Tuning an antibody against a Flavobacteriales DUF2007 protein

The starting design is an antibody Fv, a pair of heavy-chain and light-chain variable domains. It sits against the helices and C-terminal tail of its target, a DUF2007 domain-containing protein from Flavobacteriales.

Target sequence: MVSNWEIIYKTNNPNDSEIVKSVLKDNGIEVVFVNKMDSMNLHLTNSAFIELHVKPNDLVKARHLITKYSL

Starting design: VH: QVQLVQSGAEVKKPGASVKVSCKAFGYTFTDNFSHWVRQAPGQGLEWVGWILLQFGYTKYAQKFQGRVTMTRDTSISTAYMELSRLRSDDTAVYYCARETRLDDDQVMSVWGQGTMVTVSS VL: DIQMTQSPSSVSASVGDRVTIACRASQDIDGYLNWYQQRPGKAPQLLIYAADNLQSGVPSRFSGSGSGTDFTLTINSLQPEDFATYYCQQDYALPWTFGGGTKLEIK

Structure prediction before any mutation:
Amino acid sequence: MVSNWEIIYKTNNPNDSEIVKSVLKDNGIEVVFVNKMDSMNLHLTNSAFIELHVKPNDLVKARHLITKYSL
Amino acid sequence: QVQLVQSGAEVKKPGASVKVSCKAFGYTFTDNFSHWVRQAPGQGLEWVGWILLQFGYTKYAQKFQGRVTMTRDTSISTAYMELSRLRSDDTAVYYCARETRLDDDQVMSVWGQGTMVTVSS
Amino acid sequence: DIQMTQSPSSVSASVGDRVTIACRASQDIDGYLNWYQQRPGKAPQLLIYAADNLQSGVPSRFSGSGSGTDFTLTINSLQPEDFATYYCQQDYALPWTFGGGTKLEIK
Repeated sequence: MVSNWEIIYKTNNPNDSEIVKSVLKDNGIEVVFVNKMDSMNLHLTNSAFIELHVKPNDLVKARHLITKYSL
Repeated sequence: QVQLVQSGAEVKKPGASVKVSCKAFGYTFTDNFSHWVRQAPGQGLEWVGWILLQFGYTKYAQKFQGRVTMTRDTSISTAYMELSRLRSDDTAVYYCARETRLDDDQVMSVWGQGTMVTVSS
Repeated sequence: DIQMTQSPSSVSASVGDRVTIACRASQDIDGYLNWYQQRPGKAPQLLIYAADNLQSGVPSRFSGSGSGTDFTLTINSLQPEDFATYYCQQDYALPWTFGGGTKLEIK
């Protein structure tokens, strides 16, 4: 079984992810939350641990919504 | 029937603040964005910002950052815009406008009647 | 910010005429352009969204076209009630911006 979901949004702020998810969901876009926290890395390099994923057919609309509302 | 009713006209002195209200009727308040758009006398339209009514999350045009605050009271289906440190070039009609979160009609489709704010010495 | 340039700034026309109003964006906005009508002393009213979609209740004599940077509003058979100012507006990216308006006077 091959997943073809695409990353549309990355954040370390759970509140921001809930707002973006809500906006996308209101537009009929299915969103999958992915938590990439495998271990705390205390080095100065930080990466986003929350990812939102959408299906390929929803990419263009999802990107537009993020741009439209400056999410 | 869907309707937005705004508070009445205001006259303010430079340096004061104004708070305009926008009461919604005929729809689920929290399923919307509320936008604020202003129009100086004889001039065009200028977007001020929006509030996502479910969360209270806001975005403002940069020229208003630090002077504008948008809030809501969900218990009375009312959105608010407060503009501080008023100056004469803030004289305008201020409109609230509803953007539904429906897929096909995500535009400012319902507008309030406008609130005239006059800033004069 | 995306600049919206609207032309002409005013036009006089007779009932029954065809009127065309142009709107140009300073960058590619795809099809994310709306048209509003504003009658004197009234709030703006949405006519067309997403470049060419007629809002419910708007007469079919109004139409929109364009994509990218160049957009047009057309009124095919001008009626007395069409005396108003027309604004284009982009909702591609914040801040949302409006054209300067076109005042339509009926002669």

Every structure and binding outcome here is computed rather than measured. Numbering runs sequentially along each chain, not by an antibody scheme.

Heavy-chain Phe33, Trp50 and Glu99 and light-chain Leu94 and Trp96 surround target Tyr69, while heavy-chain Glu99 and light-chain Asp91 form salt bridges with target Lys68. Heavy-chain Phe55 and Tyr57 cover target Ile19, and the third heavy-chain loop, CDR-H3, reaches target Ser22, Asp26, Asn27 and Lys61. Each mutant is made from and compared with the current lead, initially this design.

Q: Heavy-chain Arg101 bonds to target Ser22 and Asp26. Light-chain Tyr32 rests on target His64, light-chain Tyr92 grazes that helix, and light-chain Leu94 meets target Tyr69 and Ser70. What is the verdict on heavy-chain Arg101Gly with light-chain Tyr32Arg, Tyr92Leu and Leu94His?

A: Very unfavourable; predicted binding drops sharply. No reliable pose emerges, so the new contacts are unknown, and no single swap can be blamed.

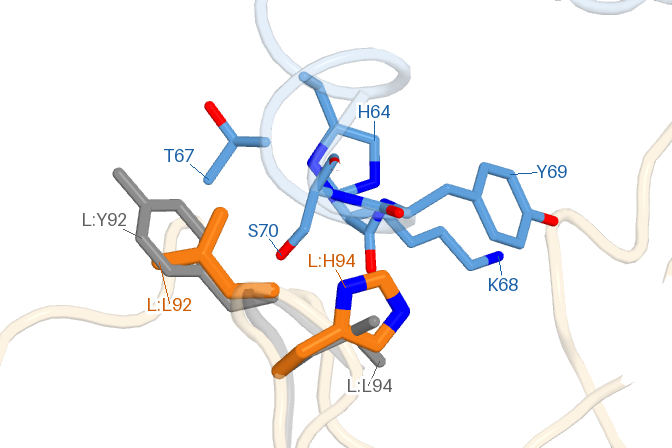
Light-chain Leu94His and Tyr92Leu overlaid on the earlier pose near target Lys68, Tyr69 and Ser70, with old side chains gray, new ones orange and target residues blue. The close-ups each come from a single predicted structure, whose polar contacts are dashed; the discussion ignores those that don't recur across predictions.

Q: Heavy-chain Tyr57 lies against target Ile19. How does Tyr57Met fare?

A: About equally, by prediction. Methionine keeps that contact and adds target Leu71, while heavy-chain Asp103 slips off target Asn27. One hydrophobic side chain seems to stand in for another.

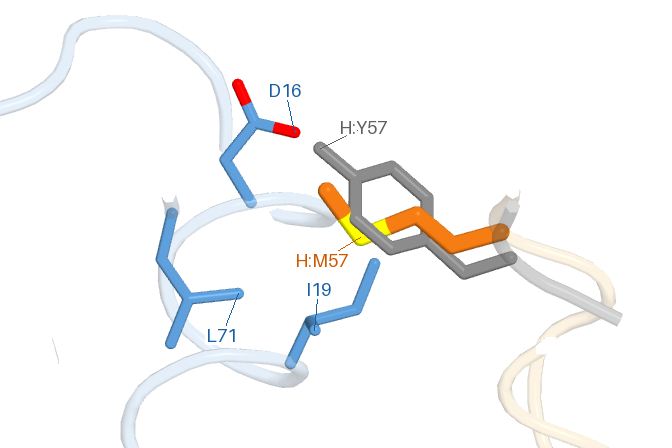
Heavy-chain Tyr57Met with target Asp16, Ile19 and Leu71.

Q: Heavy-chain Phe33 presses on target Tyr69. Is Phe33Ala bad news?

A: Yes, predicted binding suffers, and the pose becomes uncertain. A methyl group probably cannot fill the space the ring occupies beside the target's tyrosine.

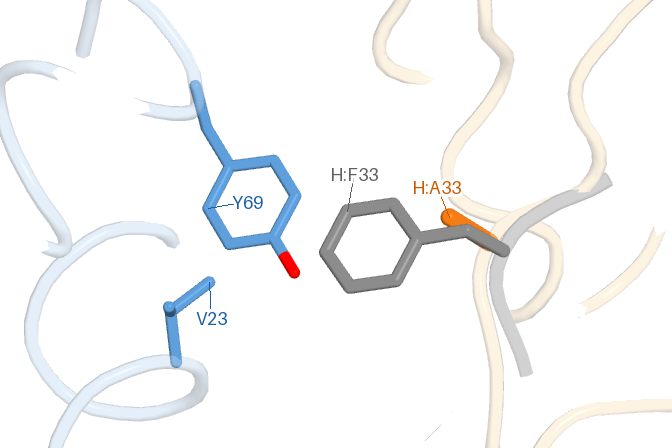
Heavy-chain Phe33Ala overlaid on the earlier pose, with target Val23 and Tyr69.

Q: What verdict would you give heavy-chain Tyr57Leu, again replacing the ring on target Ile19?

A: Neutral; computed binding is flat. Leucine holds the same contact, suggesting that it needs no aromatic ring. Elsewhere, light-chain Trp96 loses its hydrogen bond to the backbone of target Lys68.

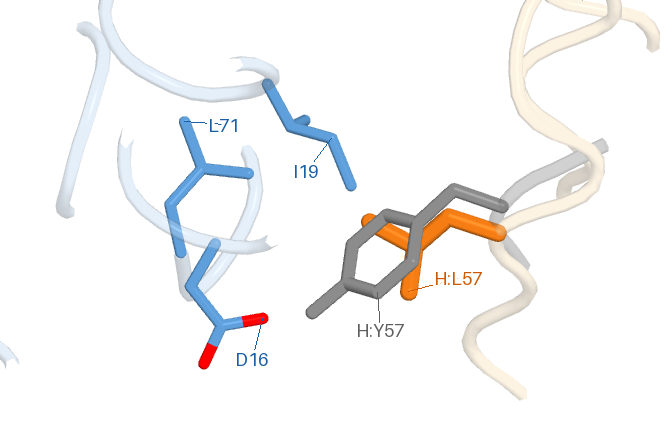
Heavy-chain Tyr57Leu with target Asp16, Ile19 and Leu71.

Q: Heavy-chain Arg101 and Asp103 pair with target Asp26 and Lys61 respectively, heavy-chain Gln106 bonds to target Asn27 and Lys68, and light-chain Tyr92 is peripheral. How do heavy-chain Arg101Lys, Asp103Asn and Gln106Asp fare with light-chain Tyr92Leu?

A: The prediction is about level. Both pairings go, as does the bridge from heavy-chain Glu99 to target Lys68. The new lysine hydrogen-bonds to target Asn27, and heavy-chain Phe33 gains target Val23. Gains and losses may cancel.

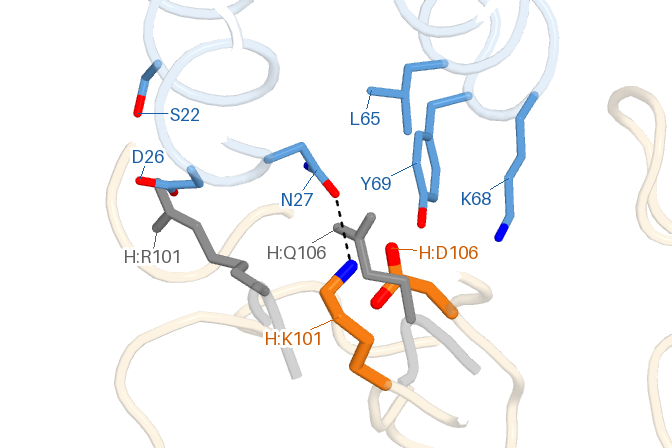
Heavy-chain Gln106Asp and Arg101Lys with target Ser22, Asp26, Asn27 and Lys68.

Q: Heavy-chain Arg101 makes a hydrogen bond to target Ser22 and a salt bridge to target Asp26. Is Arg101Lys alone bad news?

A: No, good news: predicted binding rises, and this becomes the current lead. Lysine only brushes target Asp26, and heavy-chain Glu99 loses its salt bridge and heavy-chain Gln106 its bond to target Asn27. However, heavy-chain Phe33 and Trp50 now reach target Val23 and Leu71 respectively. Shedding arginine's broad tip may let these rings settle more closely.

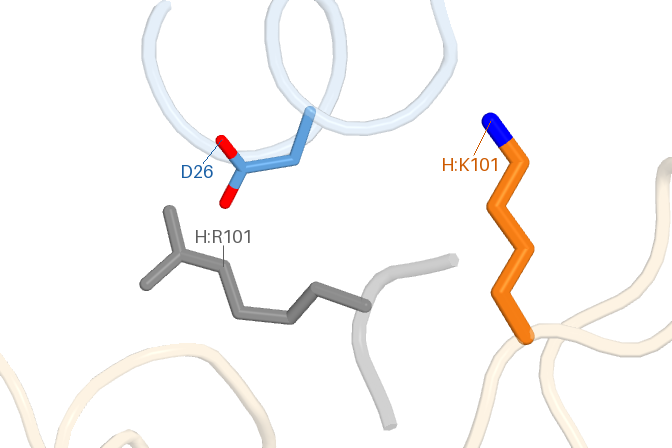
Heavy-chain Arg101Lys with target Asp26, the old binder overlaid on the new pose.

Q: Heavy-chain Tyr57 still rests on target Ile19. What is the verdict on Tyr57Lys?

A: Very favourable; modelled binding climbs steeply, and the swap is kept. Lysine retains the contact and adds a salt bridge to target Asp16. Heavy-chain Trp50 and Lys101 also gain hydrogen bonds to the target backbone. Lysine probably suits this spot because its carbon chain packs as methionine and leucine do, while its tip supplies a charge they lack.

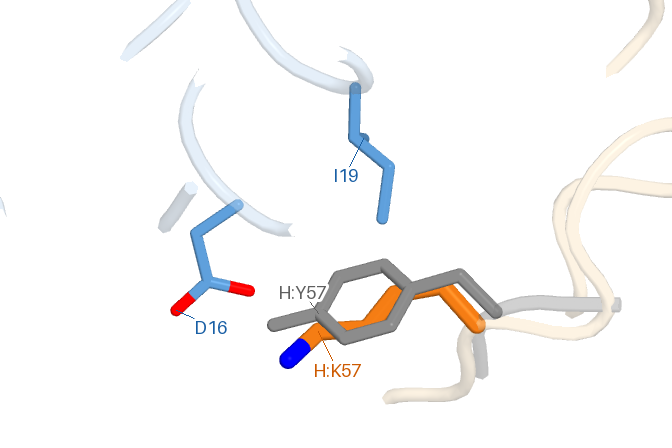
Heavy-chain Tyr57Lys with target Asp16 and Ile19.

Q: Heavy-chain Gln106 now holds target Lys68 through a backbone hydrogen bond. How does Gln106Asn compare with the current lead?

A: It is predicted to do about as well. The shorter amide adds a hydrogen bond to target Asn27, which may merely replace one to water, and the backbone bond stays.

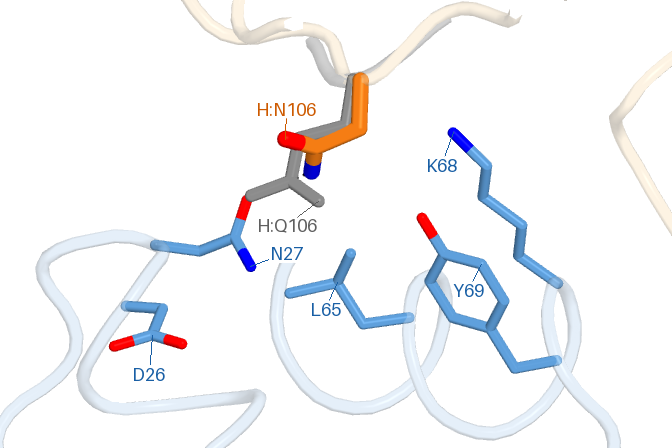
Heavy-chain Gln106Asn with target Asn27 and Lys68.

Q: Heavy-chain Phe33 contacts target Val23 and Tyr69. Heavy-chain Gln54 and Asp104 only skim the target, and heavy-chain Asp105 has no lasting contact. Are Phe33Gly, Gln54Arg, Asp104Asn and Asp105Leu together bad news?

A: Yes, predicted binding suffers badly. Glycine loses both contacts, heavy-chain Trp50 loses target Leu71 and a hydrogen bond, and the bridge to target Asp16 breaks. New contacts from heavy-chain Asn104 and Gln106 do not compensate. The missing ring is a plausible cause, given the alanine result, but is not isolated here.

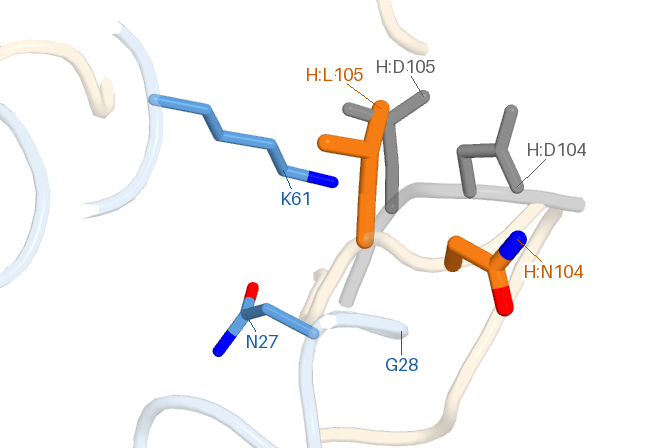
Heavy-chain Asp104Asn and Asp105Leu with target Asn27, Gly28 and Lys61, the old binder overlaid on the new pose.

Q: What verdict does heavy-chain Gln106Leu earn, at the residue whose backbone bonds to target Lys68?

A: Neutral; expected binding holds steady. Leucine keeps the bond, which likely explains the tolerance, since a backbone contact needs no particular side chain.

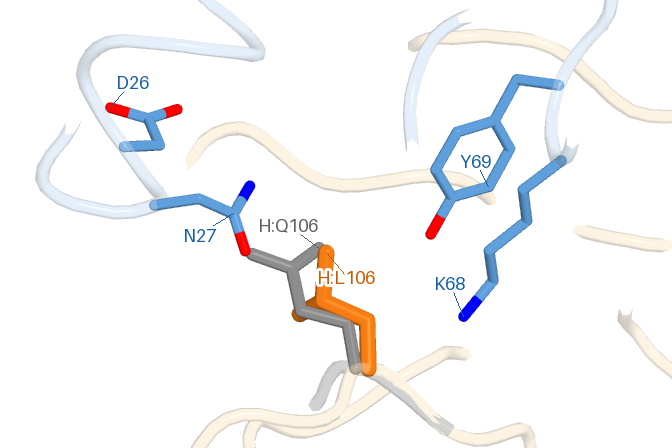
Heavy-chain Gln106Leu with target Asn27 and Lys68.

Q: Heavy-chain Gln54 grazes target Ser22. How does Gln54Lys fare?

A: About equally in the model. Lysine makes the same glancing contact, and its charge apparently finds no partner.

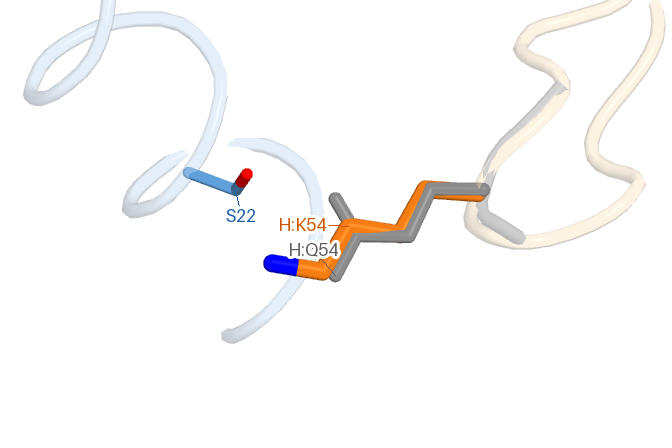
Heavy-chain Gln54Lys with target Ser22.

Q: Light-chain Asp91 forms a salt bridge with target Lys68. Is Asp91Asn bad news?

A: Yes, computed binding falls. Asparagine still touches the lysine but cannot pair with its charge, and a new bridge from heavy-chain Asp105 does not make up the loss. Because size hardly changes, the charge at this position is probably what counts.

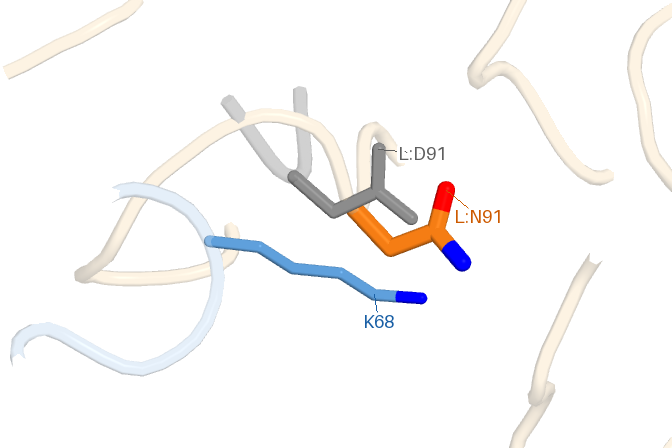
Light-chain Asp91Asn with target Lys68.

Q: Heavy-chain Asn32 and Leu53 and light-chain Leu33 lack stable target contacts, while heavy-chain Gln106 bonds to target Lys68. What is the verdict on heavy-chain Asn32Ser, Leu53Pro and Gln106Asn with light-chain Leu33Val?

A: Favourable; predicted binding goes up, and all four swaps enter the current lead. Heavy-chain Asn106 adds a bond to target Asn27, and the other three remain out of contact. Heavy-chain Lys101 loses its bond to the target backbone and nears the like-charged target Lys61. Since the asparagine swap alone is neutral, contacts do not explain the gain; altered loop shape might.

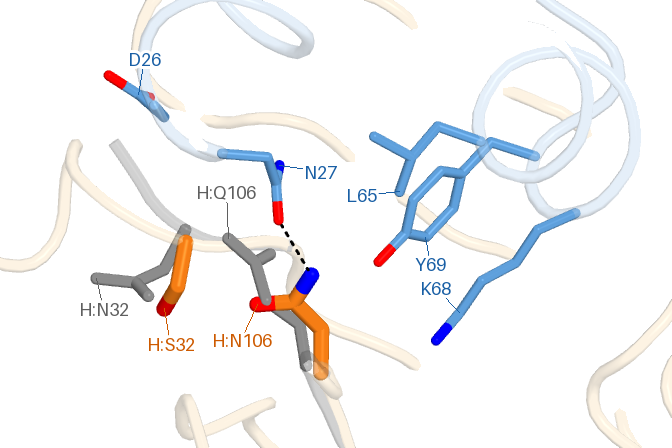
Heavy-chain Gln106Asn and Asn32Ser with target Asp26, Asn27 and Lys68.

Q: Heavy-chain Ser109 has no regular partner on the target. How does Ser109Asp fare?

A: Much the same, by prediction. Aspartate has none either, and is probably too distant to matter.

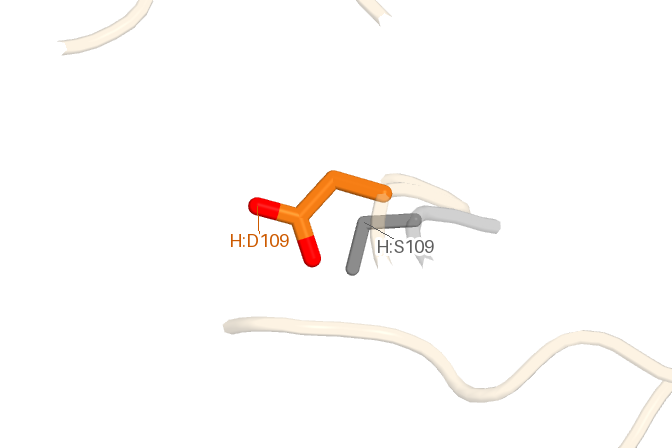
Heavy-chain Ser109Asp, with no target residue near enough to draw.

Q: Heavy-chain Lys57 engages target Asp16 and Ile19, and heavy-chain Lys101 bonds to target Asn27. Light-chain Tyr92 skims target Thr67 and Lys68, and light-chain Leu94 meets target Tyr69 and Ser70. Is it bad news to combine heavy-chain Lys57Ile and Lys101Asn with light-chain Tyr92Phe and Leu94Ile?

A: Yes, modelled binding weakens. The light-chain contacts persist and heavy-chain Gln54 gains a bond to target Ser22, but the lysines' salt bridge and hydrogen bond vanish. Losing the bridge is a likely, though unproven, contributor.

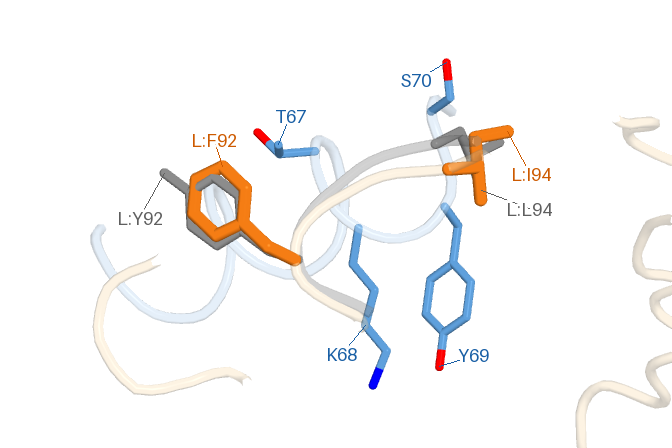
Light-chain Leu94Ile and Tyr92Phe with target Thr67, Lys68, Tyr69 and Ser70.

Q: Heavy-chain Met108 makes no consistent target contact. What verdict would you give Met108Ile?

A: Neutral; the prediction hardly moves. Isoleucine also stays off the target. Heavy-chain Lys101 regains its bond to the backbone of target Asp26 and leaves target Lys61, apparently to little effect.

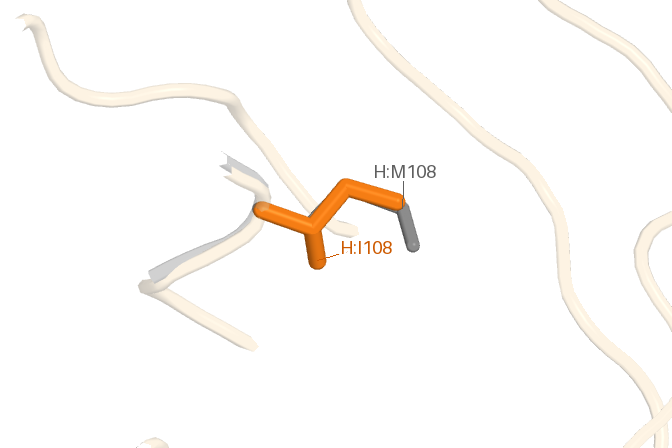
Heavy-chain Met108Ile, with no target residue near enough to draw.

Q: Heavy-chain Asp31 brushes target Asp26, heavy-chain Lys57 bridges to target Asp16, heavy-chain Glu99 bonds to target Tyr69, and heavy-chain Asn106 to target Asn27 and Lys68. How do Asp31Asn, Lys57Tyr, Glu99Tyr and Asn106Asp fare together?

A: Far worse in the prediction, with no trustworthy pose. Removing the bridge and crowding target Tyr69 with another ring could both hurt, but the effects cannot be separated.

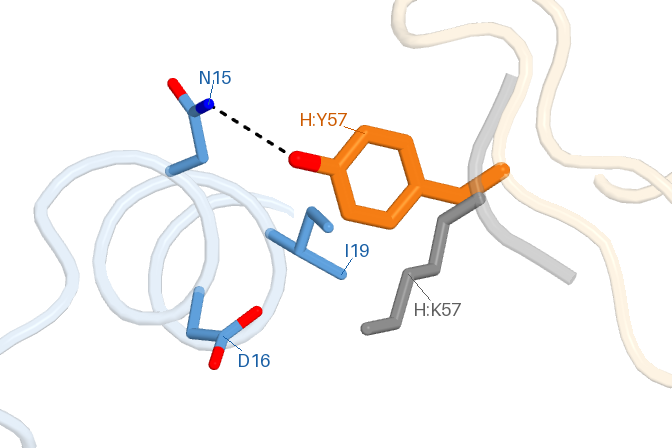
Heavy-chain Lys57Tyr with target Asn15, Asp16 and Ile19.

Q: Light-chain Tyr92 just reaches target Thr67 and Lys68. Is Tyr92Asn bad news?

A: No, it is neutral news for predicted binding. Asparagine touches them just as lightly, so the ring seems dispensable.

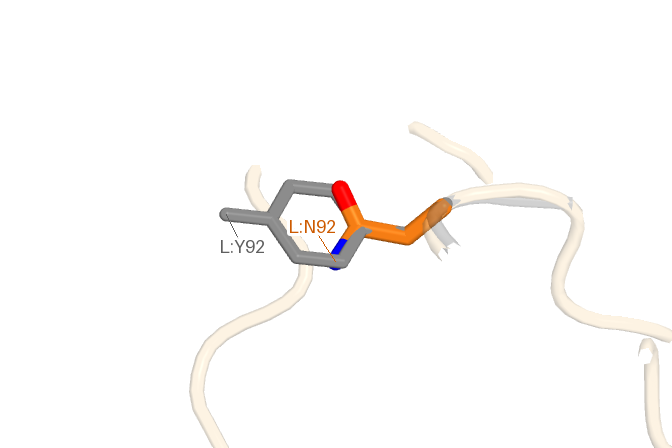
Light-chain Tyr92Asn, with no target residue near enough to draw.

The best design overall carries heavy-chain Asn32Ser, Leu53Pro, Tyr57Lys, Arg101Lys and Gln106Asn, plus light-chain Leu33Val. Its interface is confidently modelled, and it is predicted to bind far better than the start.

Final design: VH: QVQLVQSGAEVKKPGASVKVSCKAFGYTFTDSFSHWVRQAPGQGLEWVGWILPQFGKTKYAQKFQGRVTMTRDTSISTAYMELSRLRSDDTAVYYCARETKLDDDNVMSVWGQGTMVTVSS VL: DIQMTQSPSSVSASVGDRVTIACRASQDIDGYVNWYQQRPGKAPQLLIYAADNLQSGVPSRFSGSGSGTDFTLTINSLQPEDFATYYCQQDYALPWTFGGGTKLEIK

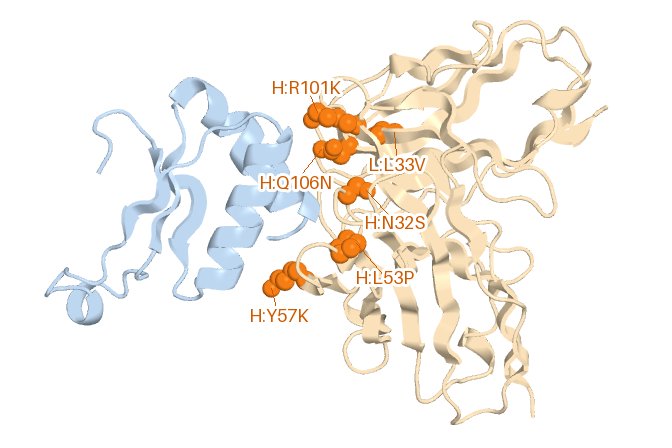
The final complex, with the target pale blue, the binder pale orange and side chains that differ from the start as orange spheres.

The predictions favour a binder that encloses target Tyr69 with aromatic rings, here heavy-chain Phe33 and Trp50 and light-chain Trp96, alongside a hydrogen bond from heavy-chain Glu99. Around that core they favour matched charges: aspartate at light-chain 91 for target Lys68, and lysine at heavy-chain 57 to cross target Ile19 and reach target Asp16. At heavy-chain 101 they prefer lysine to arginine, despite fewer direct contacts. Heavy-chain 54, 106, 108 and 109 and light-chain 92 tolerate the single swaps tried. The predictions argue against shrinking heavy-chain Phe33, neutralizing either matched charge, or replacing several core contact residues at once.